# An antibody interface with a GntR-type helix-turn-helix protein

The starting design is an antibody Fv with no reliably predicted placement on its target, an HTH gntR-type domain-containing protein from Actinocatenispora sera. All structures and outcomes described here are computed predictions, plausible but not verified by experiment.

Target sequence: MNPDVPLYAWEQIRELIRGRVDDGTYQGKLPAEVDLAAELGVARGTVRHALTDLVAAGVLVSVRGLGYFVARNRP

Starting design: VH: QVQLQESGPGLVKPSQTLSLTCTVSGYSNLDGSAWNWIRQHPGKGLEWIGYILLDGSTKYNPSLKSRVTISRDTSKNQFSLKLSSVTAADTAVYYCARTTEHNSYWGQGTLVTVSS VL: DVVMTQSPLSLPVTLGQPASISCRSSQSLDKDDDDDSLEWFQQRPGQSPRLLIYGVSNRASGVPDRFSGSGSGTDFTLKISRVEAEDVGVYYCYQIGEDPSTFGQGTKLEIK

Folding the sequences together gives this model.
């Protein structure tokens, strides 16, 4: 995390994930929360907060039991 | 709202392939859904068969995996079940169902009987 | 496979009284900080199953608040605070945490 940026940790993770969606690194199903948390070196709750916000923004969708996916009609 | 309807033959002979189609209708954003087949045996209850996602990926119950194919036709808003080499043990009511984050939507079910 | 065992299998209840259905899994459905993957379905006579509860305790849309779910680990409960005539049917617990997803054998709720 960059402490000089006026963003909470989850907001920084949100922008990272959004960037991976935008550049095509994620095109369908995202890695599981636990795997993203391990990769990014943050608490799982921080990843969940970022993913949940991206679902609310219409960038991702979630399916119960299956995780998160890139939305087809994202803004 | 979104509706699901199963269709296909109600009678299938042993060793043949059971083939069913689920037609999806209604206004809906279909993102965020898993498209399931489930069956209900007389006296044994409910058994999950498998699902297909919008990207075409599938997952099958290991007990049926060697005999099951689920596929979709995006141009017709349909997804299908094929179950090969059927026996009397495959007699059941077959349901298609849509799973979302907060809900589950089921078709009416269709009885398939496997008999000579 | 995870075996889901329901109790009782038959549940006669007086109209207006509470009902409670137990579901036990053969292995824990909890992981570290994961939410439970336990669901409840209702199947009224002649109808398709209907989702009542997901994530152990969350009511699906349109489900009356007299239905509630609870539990963790291997032990889960569905409660109906006041049974109504429309509640007649078979109730199934269902787990989605382990492959394959599996149902309990069902509990038939009847009005005495």
């Amino acid at each position: 995390m960059n402490p000089d940026v006026p963003l909470y940790a989850w907001e920084q993770i949100r922008e990272l994930i959004r960037g991976r969606v935008d550049d095509g690194t994620y095109q369908g199903k995202l890695p599981a929360e636990v795997d993203l948390a391990a990769e990014l070196g943050v608490a799982r709750g921080t990843v969940r907060h970022a993913l949940t916000d991206l679902v609310a923004a219409g960038v991702l969708v979630s399916v119960r039991g299956l995780g998160y996916f890139v939305a087809r009609n994202r803004p | 709202q979104v509706q699901l309807q199963e269709s296909g033959p109600g009678l299938v002979k042993p060793s043949q392939t059971l083939s069913l189609t689920c037609t999806v209708s209604g206004y809906s954003n279909l993102d965020g859904s898993a498209w399931n087949w489930i069956r209900q045996h007389p006296g044994k209850g409910l058994e999950w068969i498998g699902y297909i996602l919008l990207d075409g990926s599938t997952k099958y119950n290991p007990s049926l995996k060697s005999r099951v194919t689920i596929s979709r036709d995006t141009s017709k808003n349909q997804f299908s079940l094929k179950l090969s080499s059927v026996t009397a043990a495959d007699t059941a009511v077959y349901y298609c169902a849509r799973t979302t984050e907060h809900n589950s939507y089921w078709g009416q079910g269709t009885l398939v009987t496997v008999s000579s | 496979d995870v075996v889901m065992t329901q109790s009782p299998l038959s549940l006669p209840v007086t109209l207006g009284q509470p009902a409670s259905i137990s579901c036990r899994s053969s292995q824990s459905l909890d992981k570290d900080d994961d939410d439970d993957s336990l669901e409840w379905f209702q199947q009224r006579p002649g109808q398709s199953p209907r989702l009542l509860i997901y994530g152990v305790s969350n009511r699906a849309s349109g489900v009356p608040d007299r239905f509630s779910g609870s539990g963790s680990g291997t032990d889960f409960t569905l409660k109906i605070s006041r049974v109504e005539a429309e509640d007649v049917g078979v109730y199934y617990c269902y787990q989605i945490g382990e492959d394959p997803s599996t149902f309990g054998q069902g509990t038939k709720l009847e009005i005495k």

Residues are numbered sequentially along each chain, not by an antibody convention. Each trial edits the best design so far, called the baseline, and is compared with it.

## The antigen-binding loops

Trial 1 combines heavy-chain S33Q and E101V with light-chain E39W, and scores below the baseline. The edits remove negative charge from CDR-H3 and CDR-L1, but neither design settles into a dependable position, so no contacts explain the difference.

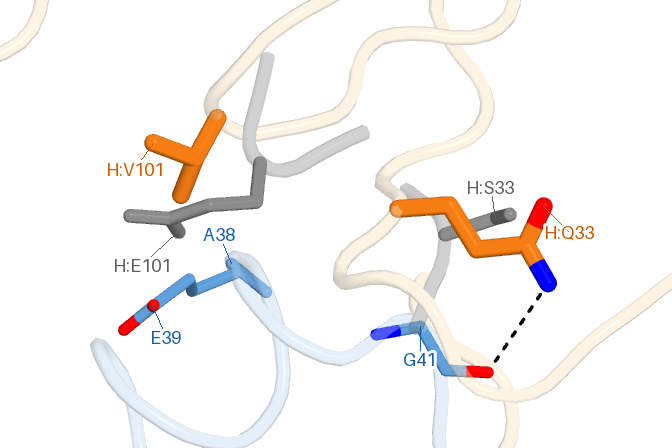
Heavy-chain E101V and S33Q near target A38, E39 and G41, with the old binder laid onto the new pose (old side chains gray, new ones orange, target residues blue). These views use one predicted model apiece and draw its polar contacts as dashes; the text counts only contacts that most of the models share.

Trial 2, heavy-chain L53D in CDR-H2, scores far above the baseline. The antibody now takes up a defined position, with D53 lying against target F69. An aspartate is not an obvious partner for a phenyl ring, so the benefit may come from how the smaller, polar residue lets the loop sit. The edit is carried forward.

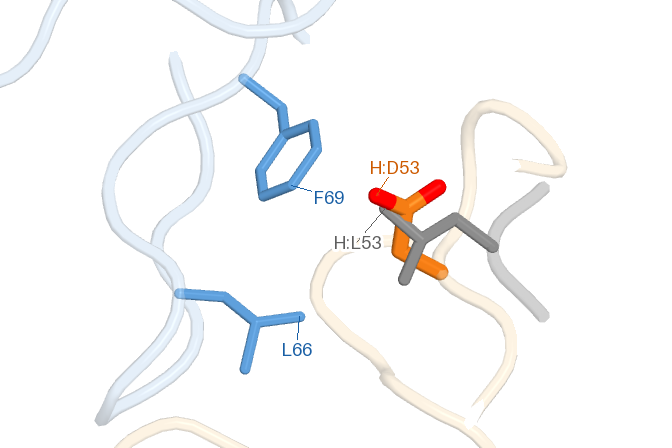
Heavy-chain L53D with target L66 and F69.

## Around target R64

Trial 3 makes heavy-chain T99D in CDR-H3, and predicted binding is much weaker. T99 rests against target R64, and D99 forms a salt bridge with it instead. However, heavy-chain E101 loses its packing against R64 and its hydrogen bonds to target S62 and the R64 backbone. The new charge pair appears to cost more in neighbouring interactions than it supplies.

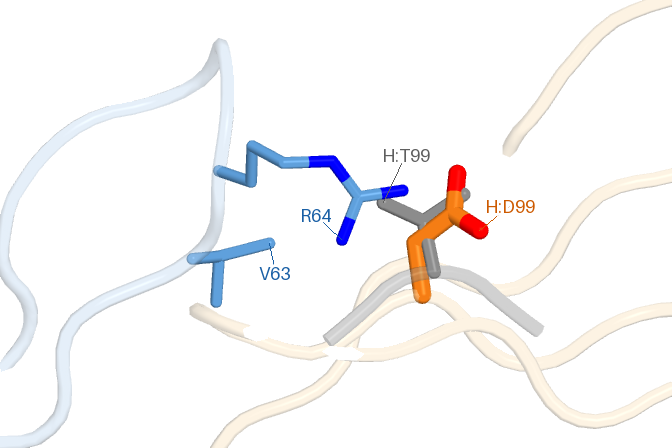
Heavy-chain T99D with target V63 and R64.

Light-chain Y54P, in trial 4, is predicted to be strongly deleterious. This framework tyrosine lies against target R64, and with proline the antibody cannot be placed reliably. Aromatic rings make good surfaces for arginine, so losing the ring is a plausible cause, although proline may also distort the backbone.

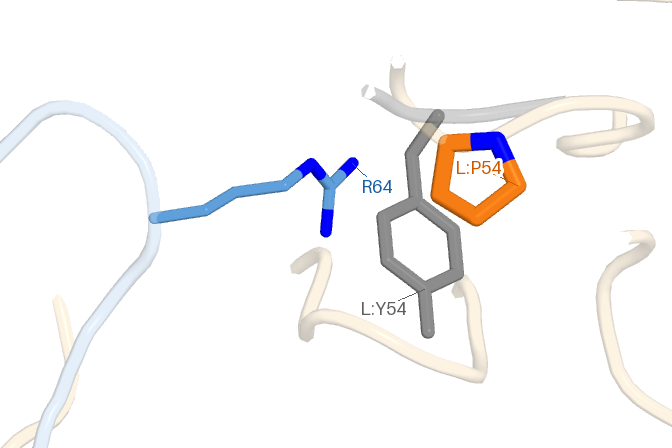
Light-chain Y54P beside target R64, with the variant laid onto the earlier pose.

Trial 5 joins heavy-chain D53Y and E101Q to light-chain Y54W, and scores far below the baseline. The original residues respectively meet target F69, hydrogen-bond to target S62 and the R64 backbone, and flank R64. The variant has no settled position. Larger rings may crowd the interface, but no single edit can be blamed.

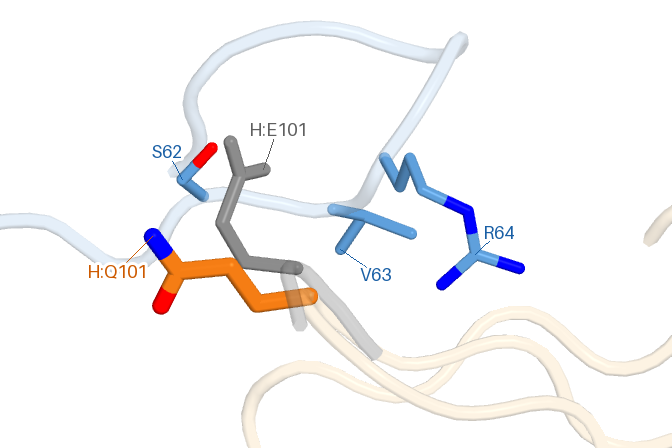
Heavy-chain E101Q with target S62, V63 and R64.

## The target's strands and their flanks

With heavy-chain L54I and N103M in trial 6, predicted binding is far weaker. In the baseline, L54 covers target F69 and its backbone hydrogen-bonds to target R72, while the N103 backbone bonds to target R64. The variant's placement is uncertain. Either new side chain could alter the loop shape on which such backbone bonds depend.

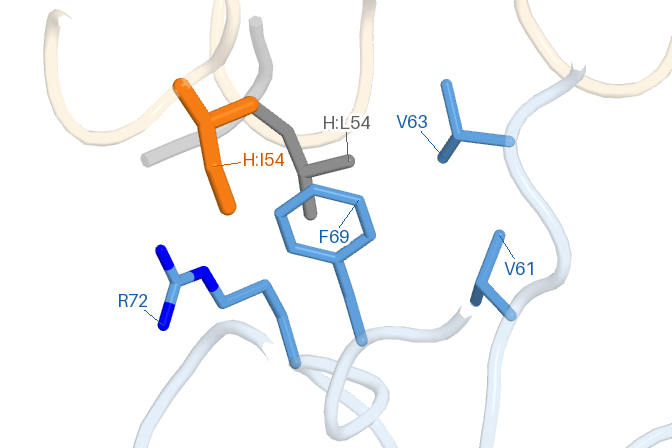
Heavy-chain L54I with target V61, V63, F69 and R72.

Trial 7 pairs heavy-chain G32S with light-chain D32G and scores far below the baseline. Heavy-chain G32 grazes target V61, S62 and V63, and light-chain D32 forms a salt bridge with R44 on a target helix. No defined arrangement survives, which could reflect crowding at the strand, the missing charge, or both.

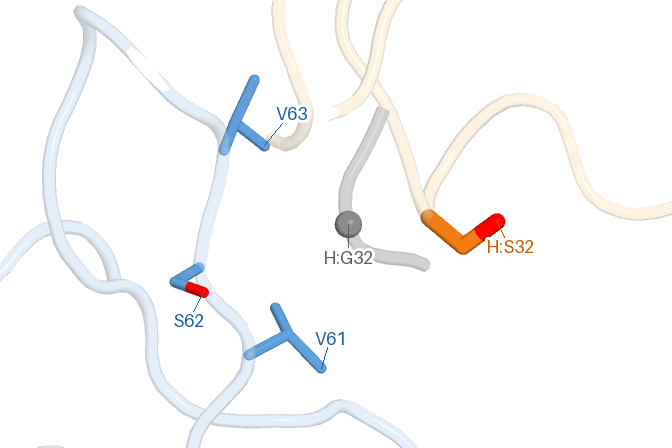
Heavy-chain G32S near target V61, S62 and V63, with the variant laid onto the earlier pose.

Trial 8, light-chain Y54Q, is predicted to be highly deleterious. The tyrosine's contact with target R64 again gives way to an uncertain placement. Glutamine is polar and lacks proline's backbone constraints, which strengthens the inference that the tyrosine side chain itself matters.

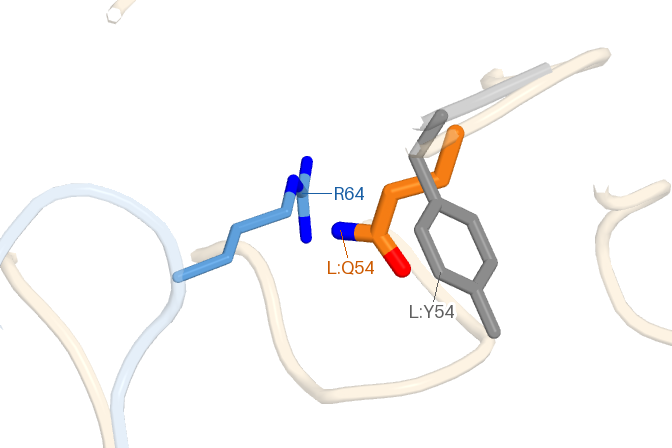
Light-chain Y54Q beside target R64, with the variant laid onto the earlier pose.

Trial 9 introduces heavy-chain L54P and light-chain S101F, and predicted binding is stronger. P54 keeps the contact with target F69 and adds target V63, while giving up the backbone hydrogen bond to target R72. Light-chain F101 brushes target L66, where serine had no consistent partner.

Elsewhere, light-chain D34 gains a salt bridge with target R48, heavy-chain D31 loses its hydrogen bond to the R72 backbone, and heavy-chain E101 no longer packs against target R64 or bonds to that residue's backbone. Better nonpolar coverage and the new charge pair may outweigh these losses, although the edits' contributions cannot be separated. Both enter the baseline.

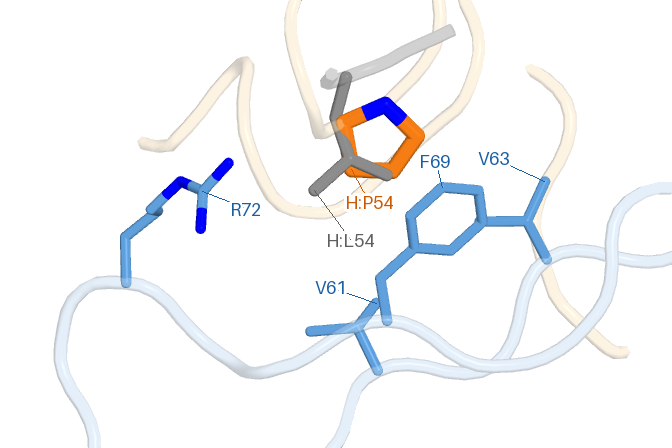
Heavy-chain L54P with target V61, V63, F69 and R72.

## The target's loop and helix arginines

Heavy-chain N103D and S104E, in trial 10, are together predicted to be neutral. Position 103 keeps its backbone hydrogen bond to target R64, and position 104 goes from a glancing contact to a salt bridge with it. R64 already pairs with light-chain E39, so another acid may add little. The baseline is unchanged.

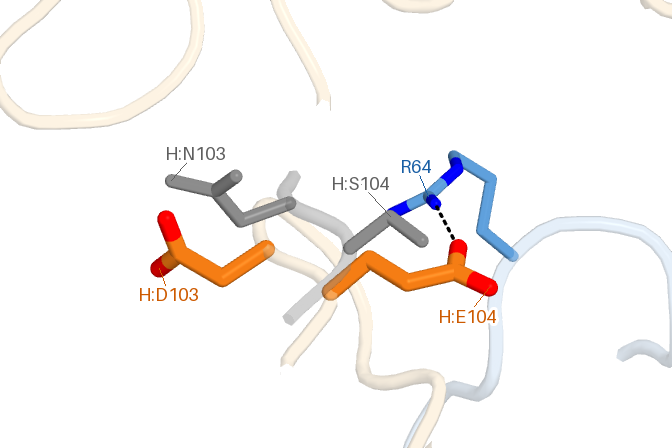
Heavy-chain N103D and S104E with target R64.

Trial 11 combines heavy-chain P54K and D55L with light-chain Y54F, and scores far below the baseline. Before the edits, P54 covers target V63 and F69, and Y54 flanks target R64. D55 lies against target G28 and F69, hydrogen-bonds to the K29 backbone and forms a salt bridge with R72. The variant has no dependable placement. Leucine cannot reproduce the polar bonds of D55, but the added lysine or missing tyrosine hydroxyl could also contribute.

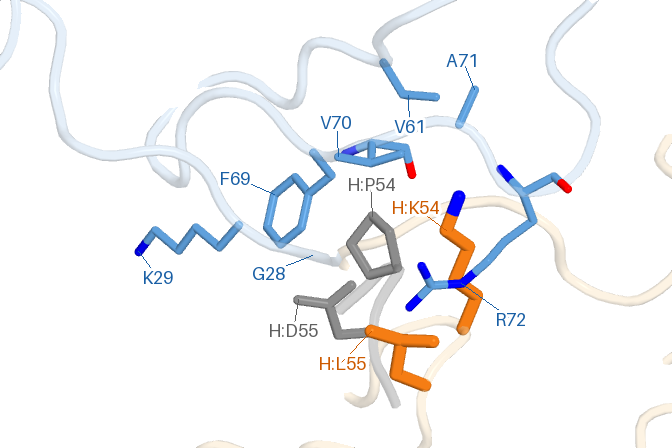
Heavy-chain D55L and P54K near target G28, K29, F69 and R72, with the variant laid onto the earlier pose.

In trial 12, light-chain Y54G makes predicted binding much weaker. Glycine loses the tyrosine's contact with target R64 and finds no steady replacement. The hydrogen bond from the heavy-chain E101 backbone to R64 also disappears, as does the salt bridge between light-chain D34 and target R48. The tyrosine therefore seems to support contacts across both chains.

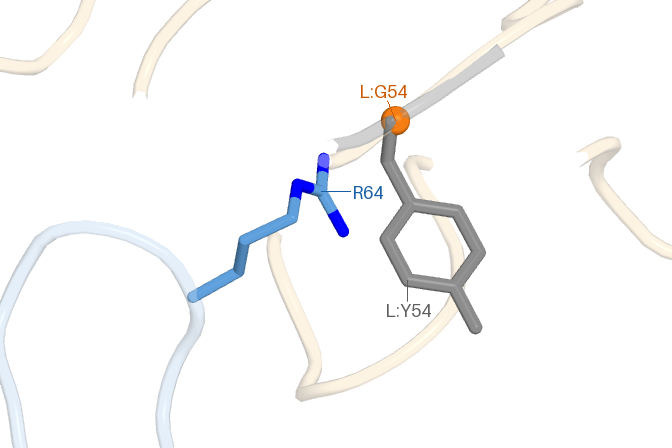
Light-chain Y54G with target R64.

Trial 13, heavy-chain Y51K with light-chain E39V, is predicted to be strongly deleterious. Y51 ordinarily packs against target L66, and E39 lies against target R64 in a salt bridge. The edited antibody finds no clear position. Putting a charge beside leucine and taking an acid away from arginine are both plausible causes.

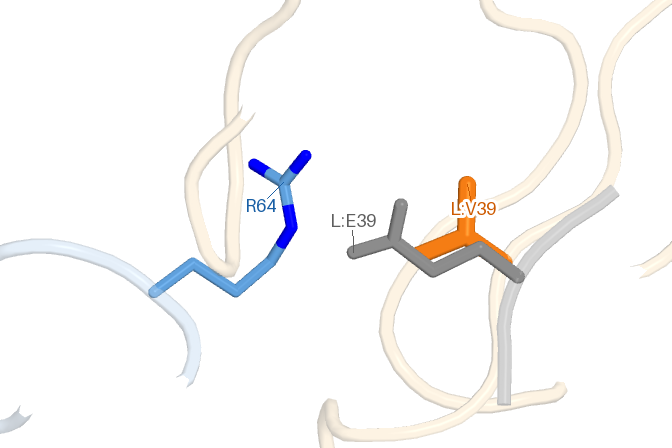
Light-chain E39V beside target R64, with the variant laid onto the earlier pose.

Trial 14 makes heavy-chain G32S and A34K with light-chain D34Y, and scores far below the baseline. The small heavy-chain residues skim the target strands, G32 at V61 and V63, and A34 at V63 and L66. Light-chain D34 pairs with target R44 and R48, despite the nearby like charge of target E33. The variant cannot be placed with confidence, so any relief of that repulsion is apparently outweighed by lost salt bridges or added bulk.

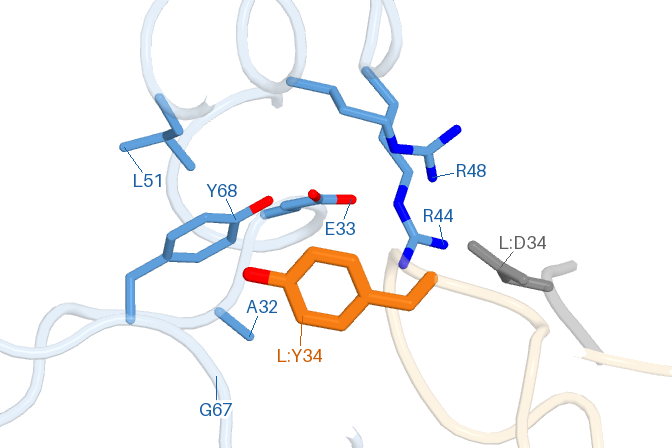
Light-chain D34Y near target E33, R44 and R48, with the variant laid onto the earlier pose.

## The polar rim and CDR-H3

Heavy-chain D31E, S57D and N103D, in trial 15, are predicted to be beneficial. Position 31 still rests against target R72, position 57 still has no steady partner, and position 103 retains its backbone hydrogen bond to target R64. These contacts do not explain the gain, though extra negative charge may suit this arginine-rich surface. All three edits are carried forward.

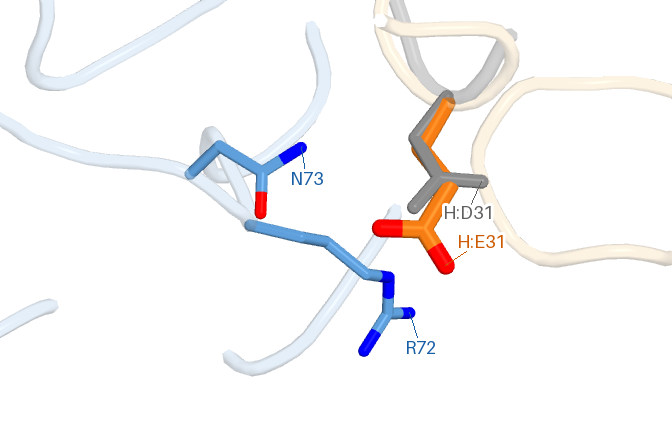
Heavy-chain D31E with target R72 and N73.

Trial 16, heavy-chain E101Q alone, scores about level with the baseline. Glutamine preserves the packing and hydrogen bond with target S62, and its backbone still bonds to target R64. The charge thus appears dispensable in this setting. The baseline keeps E101.

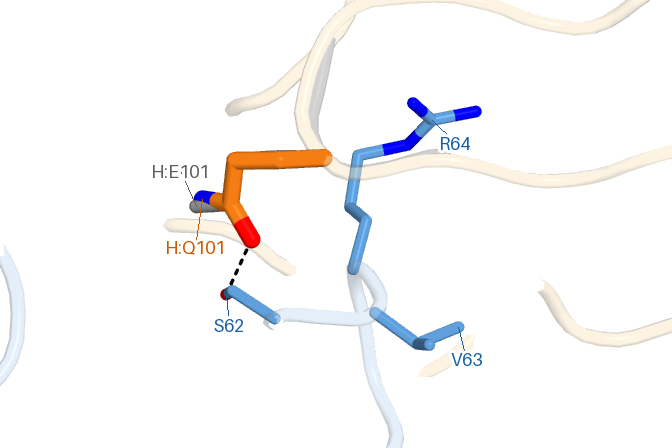
Heavy-chain E101Q with target S62, V63 and R64.

Trial 17 couples heavy-chain W35N with E101Q, and predicted binding is essentially unchanged. Neither residue at position 35 consistently touches the target, which may explain why so large a change is tolerated, and Q101 reproduces the glutamate's contacts. Neither edit is kept.

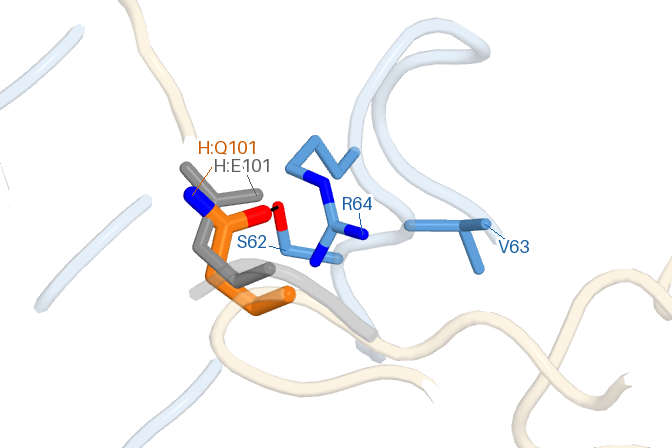
Heavy-chain E101Q beside target S62, V63 and R64.

Trial 18, heavy-chain E101Q with light-chain D33G, is predicted to be neutral. Q101 again holds the same contacts. The faint touch of D33 on target R44 vanishes, while light-chain D34 gains packing against that arginine, suggesting that D33 is peripheral. The baseline stands.

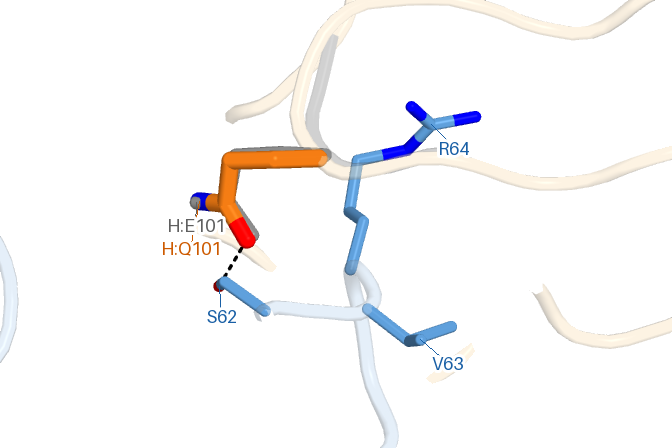
Heavy-chain E101Q near target S62, V63 and R64.

## The interface as a whole

The best design comes from trial 15 and carries heavy-chain D31E, L53D, L54P, S57D and N103D with light-chain S101F. It scores far above the starting design, and its interface is predicted with moderate confidence.

Final design: VH: QVQLQESGPGLVKPSQTLSLTCTVSGYSNLEGSAWNWIRQHPGKGLEWIGYIDPDGDTKYNPSLKSRVTISRDTSKNQFSLKLSSVTAADTAVYYCARTTEHDSYWGQGTLVTVSS VL: DVVMTQSPLSLPVTLGQPASISCRSSQSLDKDDDDDSLEWFQQRPGQSPRLLIYGVSNRASGVPDRFSGSGSGTDFTLKISRVEAEDVGVYYCYQIGEDPFTFGQGTKLEIK

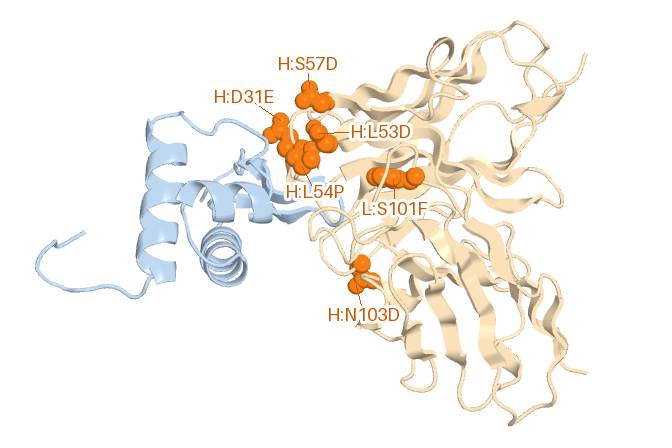
The whole final complex, with the target pale blue, the binder pale orange and side chains that differ from the start as orange spheres.

The predictions favor a binder that surrounds target R64 with both chains. Light-chain Y54 supplies an aromatic surface, E39 an opposing charge and I96 nonpolar packing. Heavy-chain T99 lies alongside, and the backbones of heavy-chain positions 100, 101 and 103 provide hydrogen bonds. Either glutamate or glutamine at heavy-chain 101 serves target S62.

Over target V63, L66 and F69, the favored CDR-H2 presents heavy-chain Y51, D53 and P54, with aspartate at 53 giving the only benefit isolated to one edit. Acidic residues suit the outlying arginines: heavy-chain E31 and D55 near target R72, and light-chain D32 and D34 near the helix bearing R44, although those light-chain salt bridges are not among the final model's main contacts.

The predictions most clearly disfavor replacing light-chain Y54 or putting aspartate at heavy-chain 99. Combined edits also caution against enlarging heavy-chain G32 and A34 or removing acids that pair with arginines. A new salt bridge is not in itself a predicted gain, particularly when it displaces existing hydrogen bonds and packing.